Interviewer: What is the starting design, and how does it sit? The target is pyrimidine/purine nucleoside phosphorylase from Leptonema illini: MEHFDNVRLVPKANIYDGGKCVSHTFYSEDWKKKTAGVMFPATHHFNTEEPERMDVIEGQCRVRLAGETDWKEYQKGEFFDVPGHSSFDIEIIETMHYICHFG

The binder is a nanobody, numbered sequentially along its chain: QVQLQESGGGLVQAGGSLRLSCAASGTTLSKEDVGWYRQAPGKERELVAGIDTEGYPYYADSVKGRFTISRDNAKNTVYLQMNSLKPEDTAVYYCAVEEFSEDSPHGGKKYWGQGTQVTVSS

This is the structural model for those sequences.
Amino acid sequence: MEHFDNVRLVPKANIYDGGKCVSHTFYSEDWKKKTAGVMFPATHHFNTEEPERMDVIEGQCRVRLAGETDWKEYQKGEFFDVPGHSSFDIEIIETMHYICHFG
Amino acid sequence: QVQLQESGGGLVQAGGSLRLSCAASGTTLSKEDVGWYRQAPGKERELVAGIDTEGYPYYADSVKGRFTISRDNAKNTVYLQMNSLKPEDTAVYYCAVEEFSEDSPHGGKKYWGQGTQVTVSS
Repeated sequence: MEHFDNVRLVPKANIYDGGKCVSHTFYSEDWKKKTAGVMFPATHHFNTEEPERMDVIEGQCRVRLAGETDWKEYQKGEFFDVPGHSSFDIEIIETMHYICHFG
Repeated sequence: QVQLQESGGGLVQAGGSLRLSCAASGTTLSKEDVGWYRQAPGKERELVAGIDTEGYPYYADSVKGRFTISRDNAKNTVYLQMNSLKPEDTAVYYCAVEEFSEDSPHGGKKYWGQGTQVTVSS
């Protein structure tokens, strides 16, 4: 599990779905955009602009990418990638803590 | 709708200066993270300078000490003062903001200006 030192943390939170998904944006030393967030039990749909890697830090989810019919489960220590200019559905089975890498 | 308009680009000799402006409508720049990016031919677009909602600036190593980002809240405009320009600074310069809402893509929606050309001759 990775931790981040010497980051630029954006204090304003990102709020989705009435508070069921919340995160903070932060930037690593190379100005690479990331978010640290929590998704509570619900099903969410997200569109993507940049490609994303979602690292599951705690909890459990299942994910269905655009154009796919099957759901794949992910838990602590696992990750999934989403293409840019696409979308995914995510069902949170157990409150998920995550790190998202953009770009 | 968010719209960004860059201006201030042009042709300048090495060692010269230019000041780029990014004027915004449809958003309040003091409430957003604002970045200046550049893209040289055949290269990826790269962040050059940024300013957060608290006014803290960031600069890429290649421009530190030469470029200064600033914001004029009354004019809803962000500036990039570029001094001691080098031929390597030749690129199209873009400003961008990232806006979050529940309807945004995951990670927010980035809005770009049209870009302004900066050409530095030797």

Designer: Its CDR3 loop reaches into a pocket, placing His106 among the target's Tyr16, Phe46, Met54 and Cys100. CDR2 and framework residue Leu47 meet a second patch around the target's Arg8 and Trp31. All structures and outcomes here are computed predictions, with no measurement behind them.

Interviewer: What does the mutation Asp52→Glu do? This CDR2 aspartate forms a salt bridge with the target's Arg8.

Designer: It ranks worse than the start, with no reliable pose. The charge is preserved, so the extra length may not suit this arrangement.

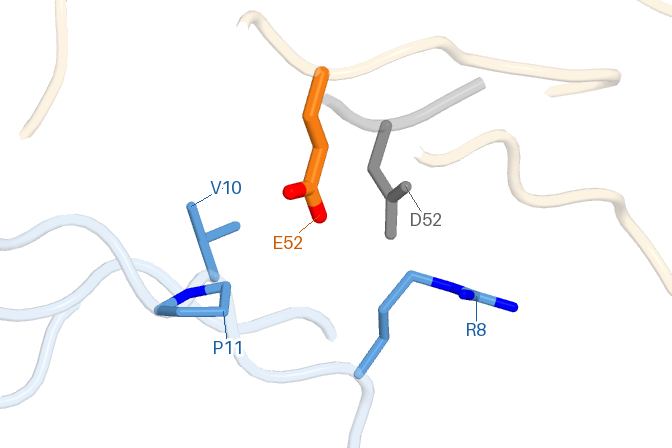
Asp52→Glu near the target's Arg8, Val10 and Pro11, with the old side chain gray, the new one orange and target residues blue. The close-ups each come from a single predicted structure, whose polar contacts are dashed; some don't hold up in repeat predictions, and the text doesn't count them.

Interviewer: And Gly108→Leu, in CDR3? The glycine only grazes the target's Tyr16 and Glu49.

Designer: That also ranks worse, and its placement is uncertain. Perhaps the loop, as it sits here, cannot accommodate a large side chain.

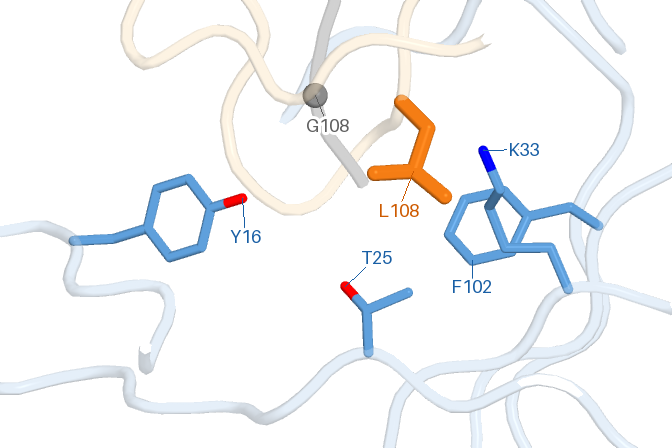
Gly108→Leu with the target's Tyr16, Thr25, Lys33 and Phe102.

Interviewer: What about Glu54→Asp/Glu98→Asp/Glu102→Gly/Lys109→Arg? The binder's Glu98 pairs with the target's Lys33, while the others touch little or nothing.

Designer: The variant ranks worse, without a dependable pose. Shortening Glu98 could strain its salt bridge, but no single mutation can be blamed.

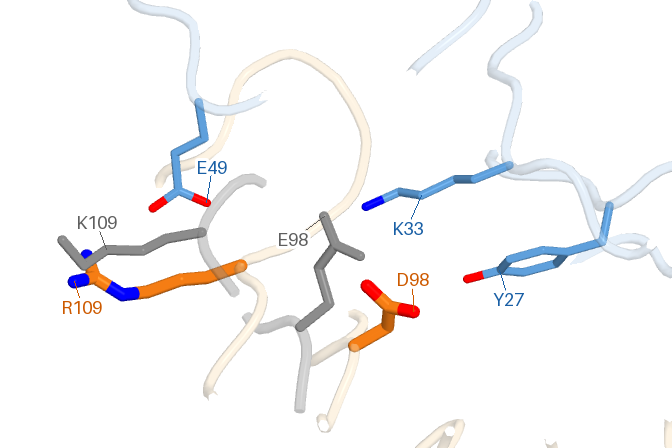
Glu98→Asp and Lys109→Arg with the target's Tyr27, Lys33 and Glu49.

Interviewer: Pro105→Gly changes a CDR3 residue resting against the target's Thr48 and Glu49. How does it fare?

Designer: Worse, and the model cannot place it reliably. Proline restricts the backbone while glycine frees it, so the loop probably loses both shape and contact surface.

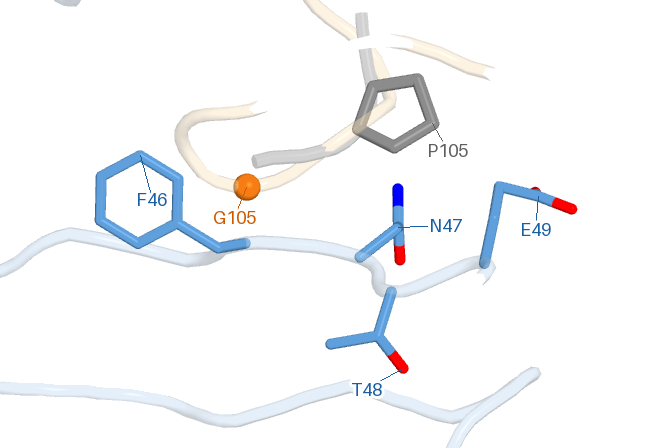
Pro105→Gly with the target's Phe46, Asn47, Thr48 and Glu49.

Interviewer: Take Asp52→Glu/Pro57→Thr/His106→Phe/Gly107→Ala. Asp52 pairs with the target's Arg8, and Pro57 has no steady partner. His106 hydrogen-bonds to the target's Asn47, Glu52 and Tyr98, and Gly107's backbone to its Tyr16 and Lys33.

Designer: This ranks worse, with no trustworthy pose. It includes Asp52→Glu, already unfavorable alone, so it says little about the others.

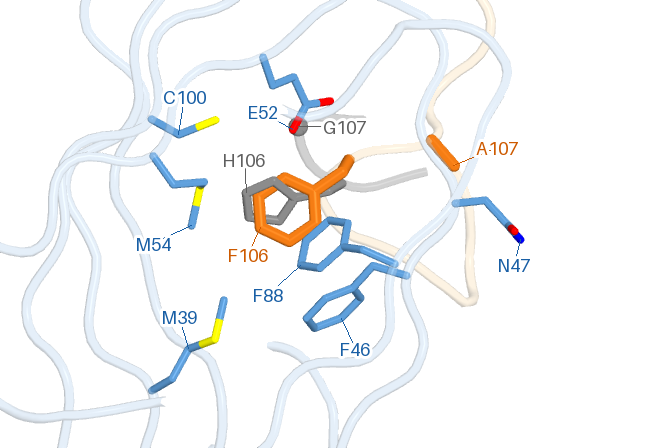
His106→Phe and Gly107→Ala with target residues including Met39, Phe46, Met54 and Phe88.

Interviewer: What if only that pocket histidine changes, as His106→Lys?

Designer: The ranking is worse, and no clear pose emerges. Lysine might seem a match for the target's Glu52, but burying a charge among mostly nonpolar side chains is likely costly.

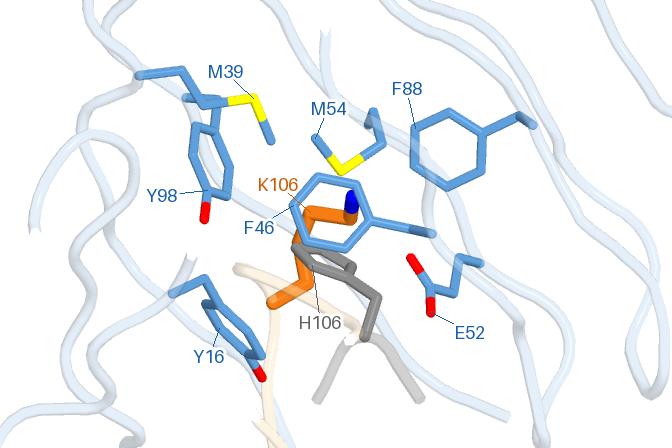
His106→Lys, overlaid on the earlier pose, with target residues including Phe46, Glu52, Met54 and Tyr98.

Interviewer: How about Ser104→Asn/His106→Phe/Gly108→Leu? Ser104 and Gly108 brush the target's Tyr16, on either side of the pocket histidine.

Designer: It ranks far better and becomes the best design so far. The pose shifts. Phe106 nestles among the target's Met39, Phe46, Met54, Phe88, Tyr98 and Cys100. Asn104 lies against the target's Phe46 and hydrogen-bonds to its Asn47 backbone. Leu108 meets the target's Lys33, Glu50 and Phe102, with a backbone hydrogen bond to Glu50.

A nonpolar ring plausibly suits this greasy pocket, but the credit belongs to the combination. Gly108→Leu ranks worse alone, so it seems to depend on its neighbors.

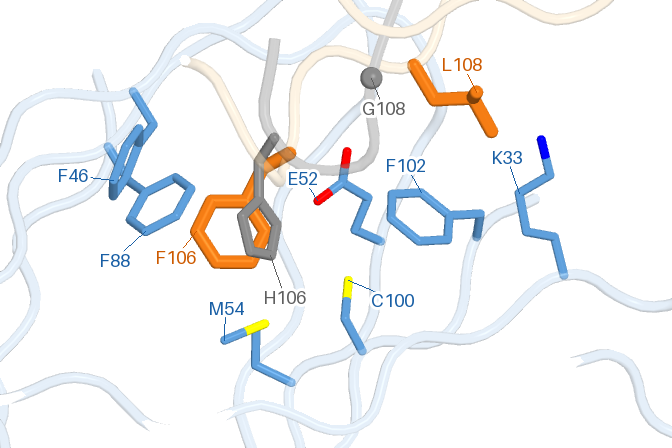
His106→Phe and Gly108→Leu with target residues including Lys33, Phe46, Phe88 and Phe102.

Interviewer: From that design, what about Tyr58→Arg/Asp103→Gly/Gly107→Ala/Leu108→Trp? Tyr58 leans on the target's Trp31, Asp103 bonds to its Asp17 backbone, Gly107 makes little contact, and Leu108 sits by its Glu50.

Designer: That ranks far worse. Trp108 still reaches the target's Lys33 and Phe102 but loses Glu50, and Gly103 lacks the hydrogen bond. Arg58 brings positive charge close to the target's Arg8. Any of these could contribute.

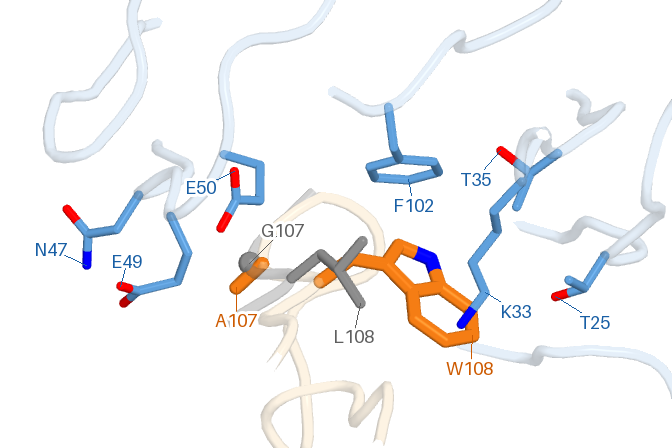
Leu108→Trp and Gly107→Ala with target residues including Lys33, Glu50 and Phe102.

Interviewer: And Glu54→Asp alone, where the CDR2 glutamate has no steady partner?

Designer: It ranks about the same and is not kept. The aspartate finds no partner either.

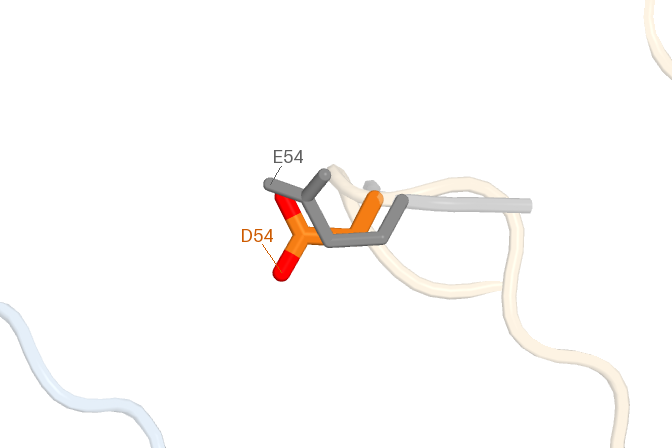
Glu54→Asp, with no target residue near enough to draw.

Interviewer: Gly50→Tyr puts a ring in CDR2 where glycine skims the target's Trp31. What happens?

Designer: The ranking is essentially unchanged, so glycine stays. Tyrosine does contact the target's Tyr27 and Trp31, and the contacts don't explain why that brings no gain.

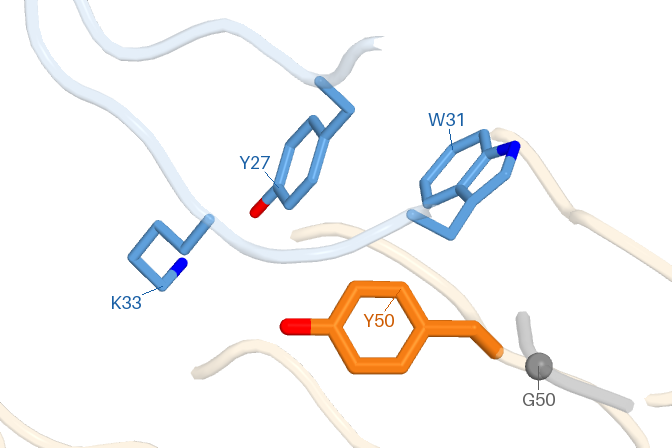
Gly50→Tyr with the target's Tyr27, Trp31 and Lys33.

Interviewer: Consider Asp52→Leu/Phe100→Trp/Ser101→Leu/Asn104→Gly. Asp52 pairs with the target's Arg8, Phe100 covers its Lys33 and Phe102, Ser101 has no partner, and Asn104 bonds to its Asn47.

Designer: This one ranks worse. Leu52 reaches the target's Tyr27 and Leu101 its Glu49, but the salt bridge and Asn104's hydrogen bond vanish, and Trp100 loses the target's Lys33. The added nonpolar contact apparently does not compensate.

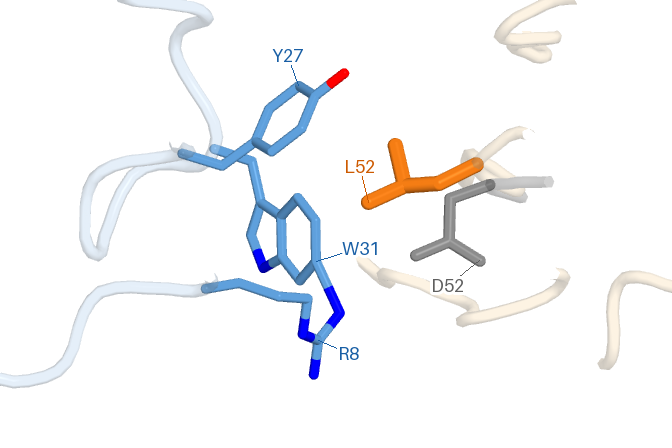
Asp52→Leu with the target's Arg8, Tyr27 and Trp31.

Interviewer: What of Val34→Leu/Gly35→Met/Asp103→Arg/Pro105→Val? The CDR1 pair hardly meets the target's Trp31, Asp103 bonds to its Asp17, and Pro105 now lies against its Tyr16, Cys21 and Phe46.

Designer: It ranks far worse, and the pose becomes unreliable. Losing the proline may again unsettle the loop, though the bulkier CDR1 or reversed charge could also matter.

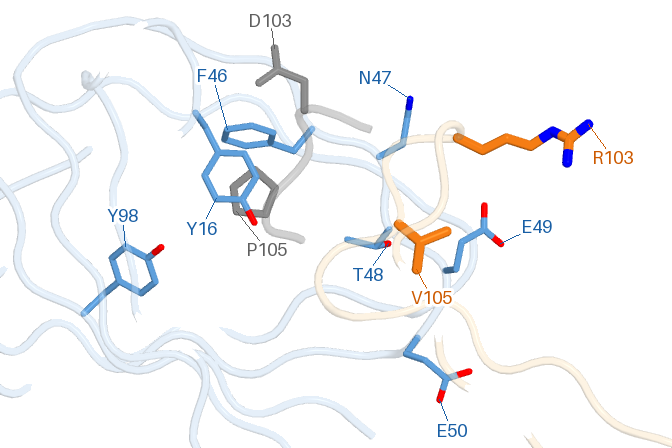
Pro105→Val and Asp103→Arg, overlaid on the earlier pose, with target residues including Tyr16, Phe46 and Glu49.

Interviewer: And Val34→Ile/Asp52→Asn/Tyr58→Arg? Val34 and Tyr58 touch the target's Trp31, the valine only faintly, while Asp52 pairs with its Arg8.

Designer: It ranks worse. Ile34 has no steady contact, and Arg58 keeps the target's Trp31 while bonding to its Glu29 backbone. Neutral Asn52 cannot form the salt bridge. That loss may matter, although the binder's Asp33 now pairs with the target's Arg8.

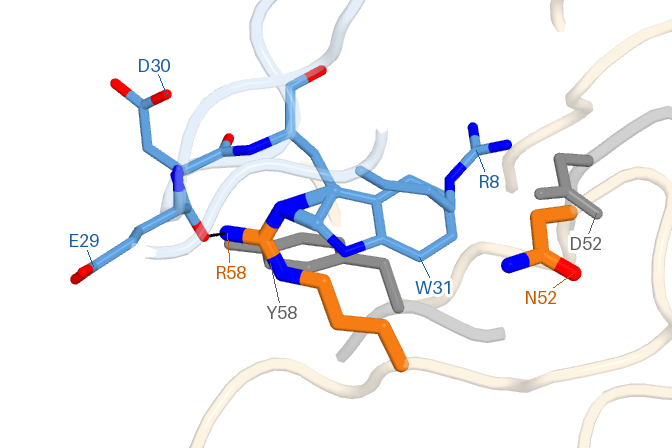
Tyr58→Arg and Asp52→Asn with the target's Arg8, Glu29, Asp30 and Trp31.

Interviewer: How does Tyr58→Phe/Phe100→Gly/Leu108→Asp do? Tyr58 rests on the target's Trp31, and the other two flank its Lys33 and Phe102.

Designer: Far worse. Phe58 retains its contact, but Gly100 has none, and Asp108 trades leucine's contacts for a salt bridge with the target's Lys33. Uncovering the target's Phe102 probably costs more than that charge pair returns.

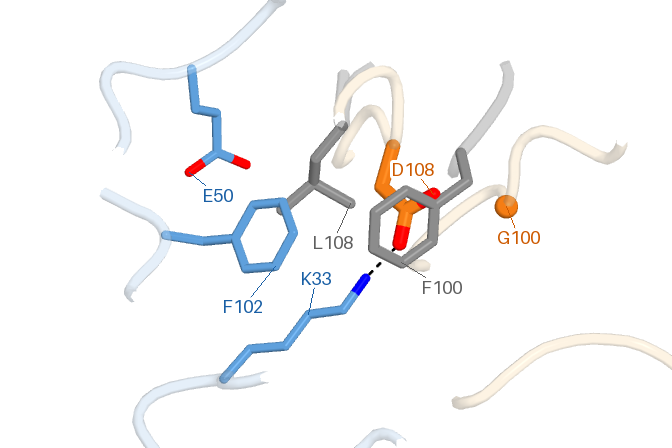
Leu108→Asp and Phe100→Gly with the target's Lys33, Glu50 and Phe102.

Interviewer: What about Phe106→Ile, replacing the ring in the pocket with another nonpolar side chain?

Designer: That single mutation ranks far worse. Isoleucine still touches the target's Phe46, Met54, Phe88 and Cys100 but misses Met39 and Tyr98. Being nonpolar seems insufficient without the ring's reach and flat shape.

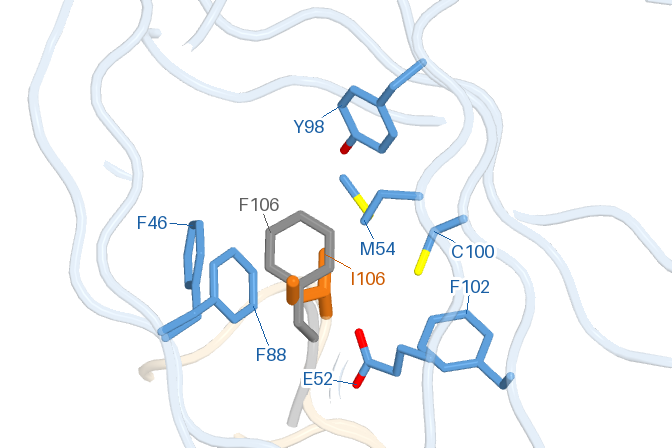
Phe106→Ile with target residues including Phe46, Met54, Phe88 and Tyr98.

Interviewer: What does Asp52→Glu do on the best design so far, where the aspartate still pairs with the target's Arg8?

Designer: Here it ranks better and is carried forward. Glutamate preserves the salt bridge, reaches the target's Tyr27 and Trp31, and hydrogen-bonds to Trp31. The same mutation hurts the starting design, so the shifted pose presumably makes its length useful.

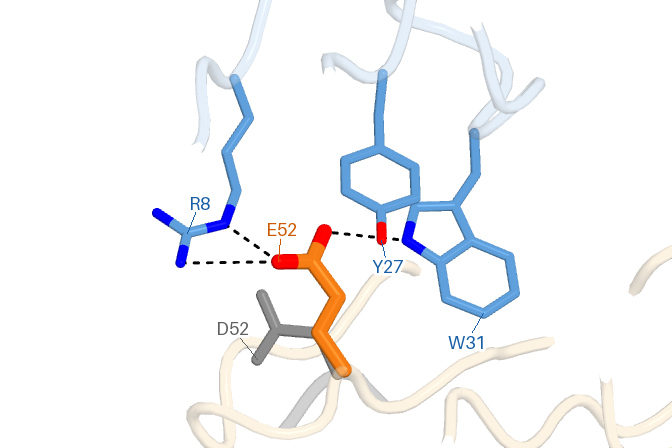
Asp52→Glu with the target's Arg8, Tyr27 and Trp31.

Interviewer: Then Glu52→Leu/Asp103→Gly/Asn104→Thr/Phe106→His? That changes the new glutamate, the residues bonding to the target's Asp17 and Asn47, and the pocket ring.

Designer: The variant ranks far worse and has no convincing pose. Removing the acid and returning a polar ring to the pocket are both plausible causes.

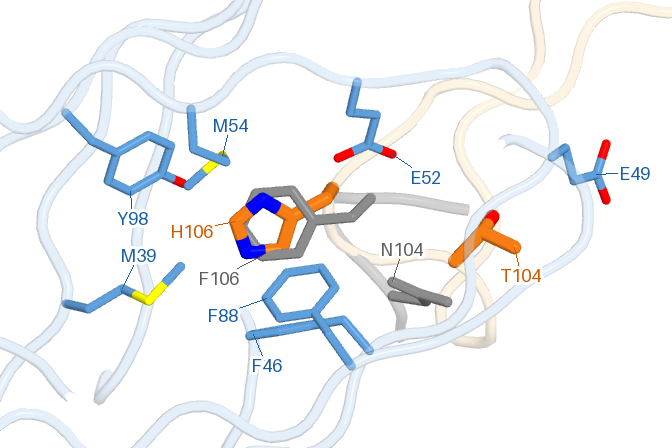
Phe106→His and Asn104→Thr with target residues including Met39, Phe46, Met54 and Phe88.

Interviewer: And Lys31→Glu/Glu54→Asp/Ser101→Leu/Asp103→Gly? Of these, only Asp103 has a steady contact, with the target's Asp17 backbone.

Designer: It ranks better, becoming the best design so far. Asp54 now forms a salt bridge with the target's Arg8. Glu31 has no partner, Leu101 brushes the target's Glu49, and Gly103 gives up the hydrogen bond, which appears dispensable. The new salt bridge may help, but Glu54→Asp alone is neutral on the earlier design, so the gain belongs to the set.

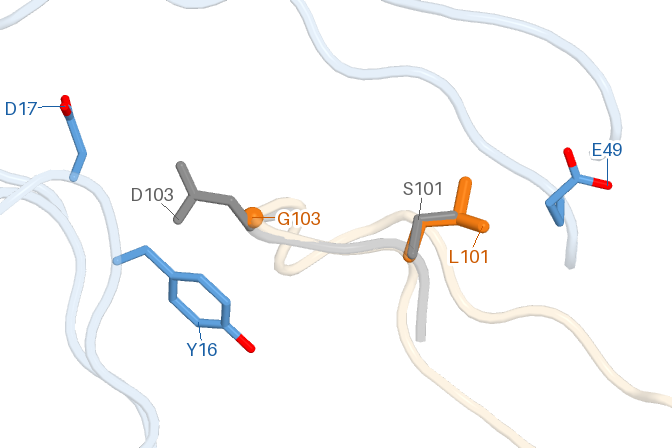
Asp103→Gly and Ser101→Leu with the target's Tyr16, Asp17 and Glu49.

Interviewer: Which design is best overall?

Designer: That last one, which ranks far better than the start and has a confidently predicted interface. It carries Lys31→Glu/Asp52→Glu/Glu54→Asp/Ser101→Leu/Asp103→Gly/Ser104→Asn/His106→Phe/Gly108→Leu, giving: QVQLQESGGGLVQAGGSLRLSCAASGTTLSEEDVGWYRQAPGKERELVAGIETDGYPYYADSVKGRFTISRDNAKNTVYLQMNSLKPEDTAVYYCAVEEFLEGNPFGLKKYWGQGTQVTVSS

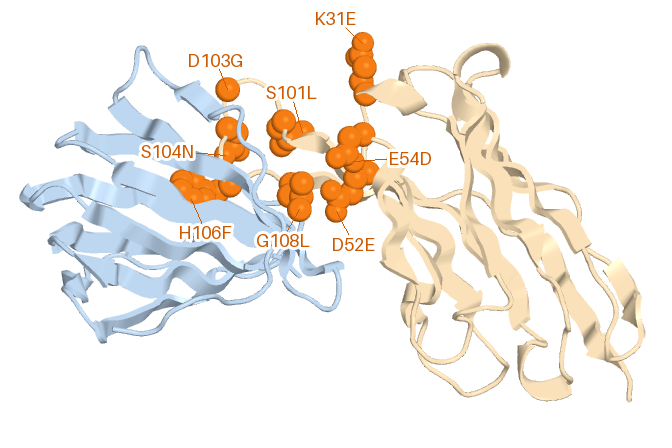
The final complex, with the target pale blue, the binder pale orange and side chains that differ from the start as orange spheres.

Interviewer: So what does this target want from a binder?

Designer: The predictions favor phenylalanine at binder position 106, filling the pocket around the target's Met39, Phe46, Met54 and Phe88. Beside it they favor a shape-holding Pro105, Asn104 bonding to the target's Asn47, and nonpolar Phe100 and Leu108 over its Lys33 and Phe102. The binder's Glu98 supplies a salt bridge to that lysine.

At the second patch, they favor acids at binder positions 52 and 54 facing the target's Arg8, with Leu47 and Tyr58 against its Trp31.

The clearest things to avoid are lysine or isoleucine at 106 and glycine at 105. Variants that neutralize 52, put arginine at 58, or place tryptophan or aspartate at 108 also rank worse, though always alongside other mutations. Position 52 also shows that the preferred side-chain length can change when the pose does.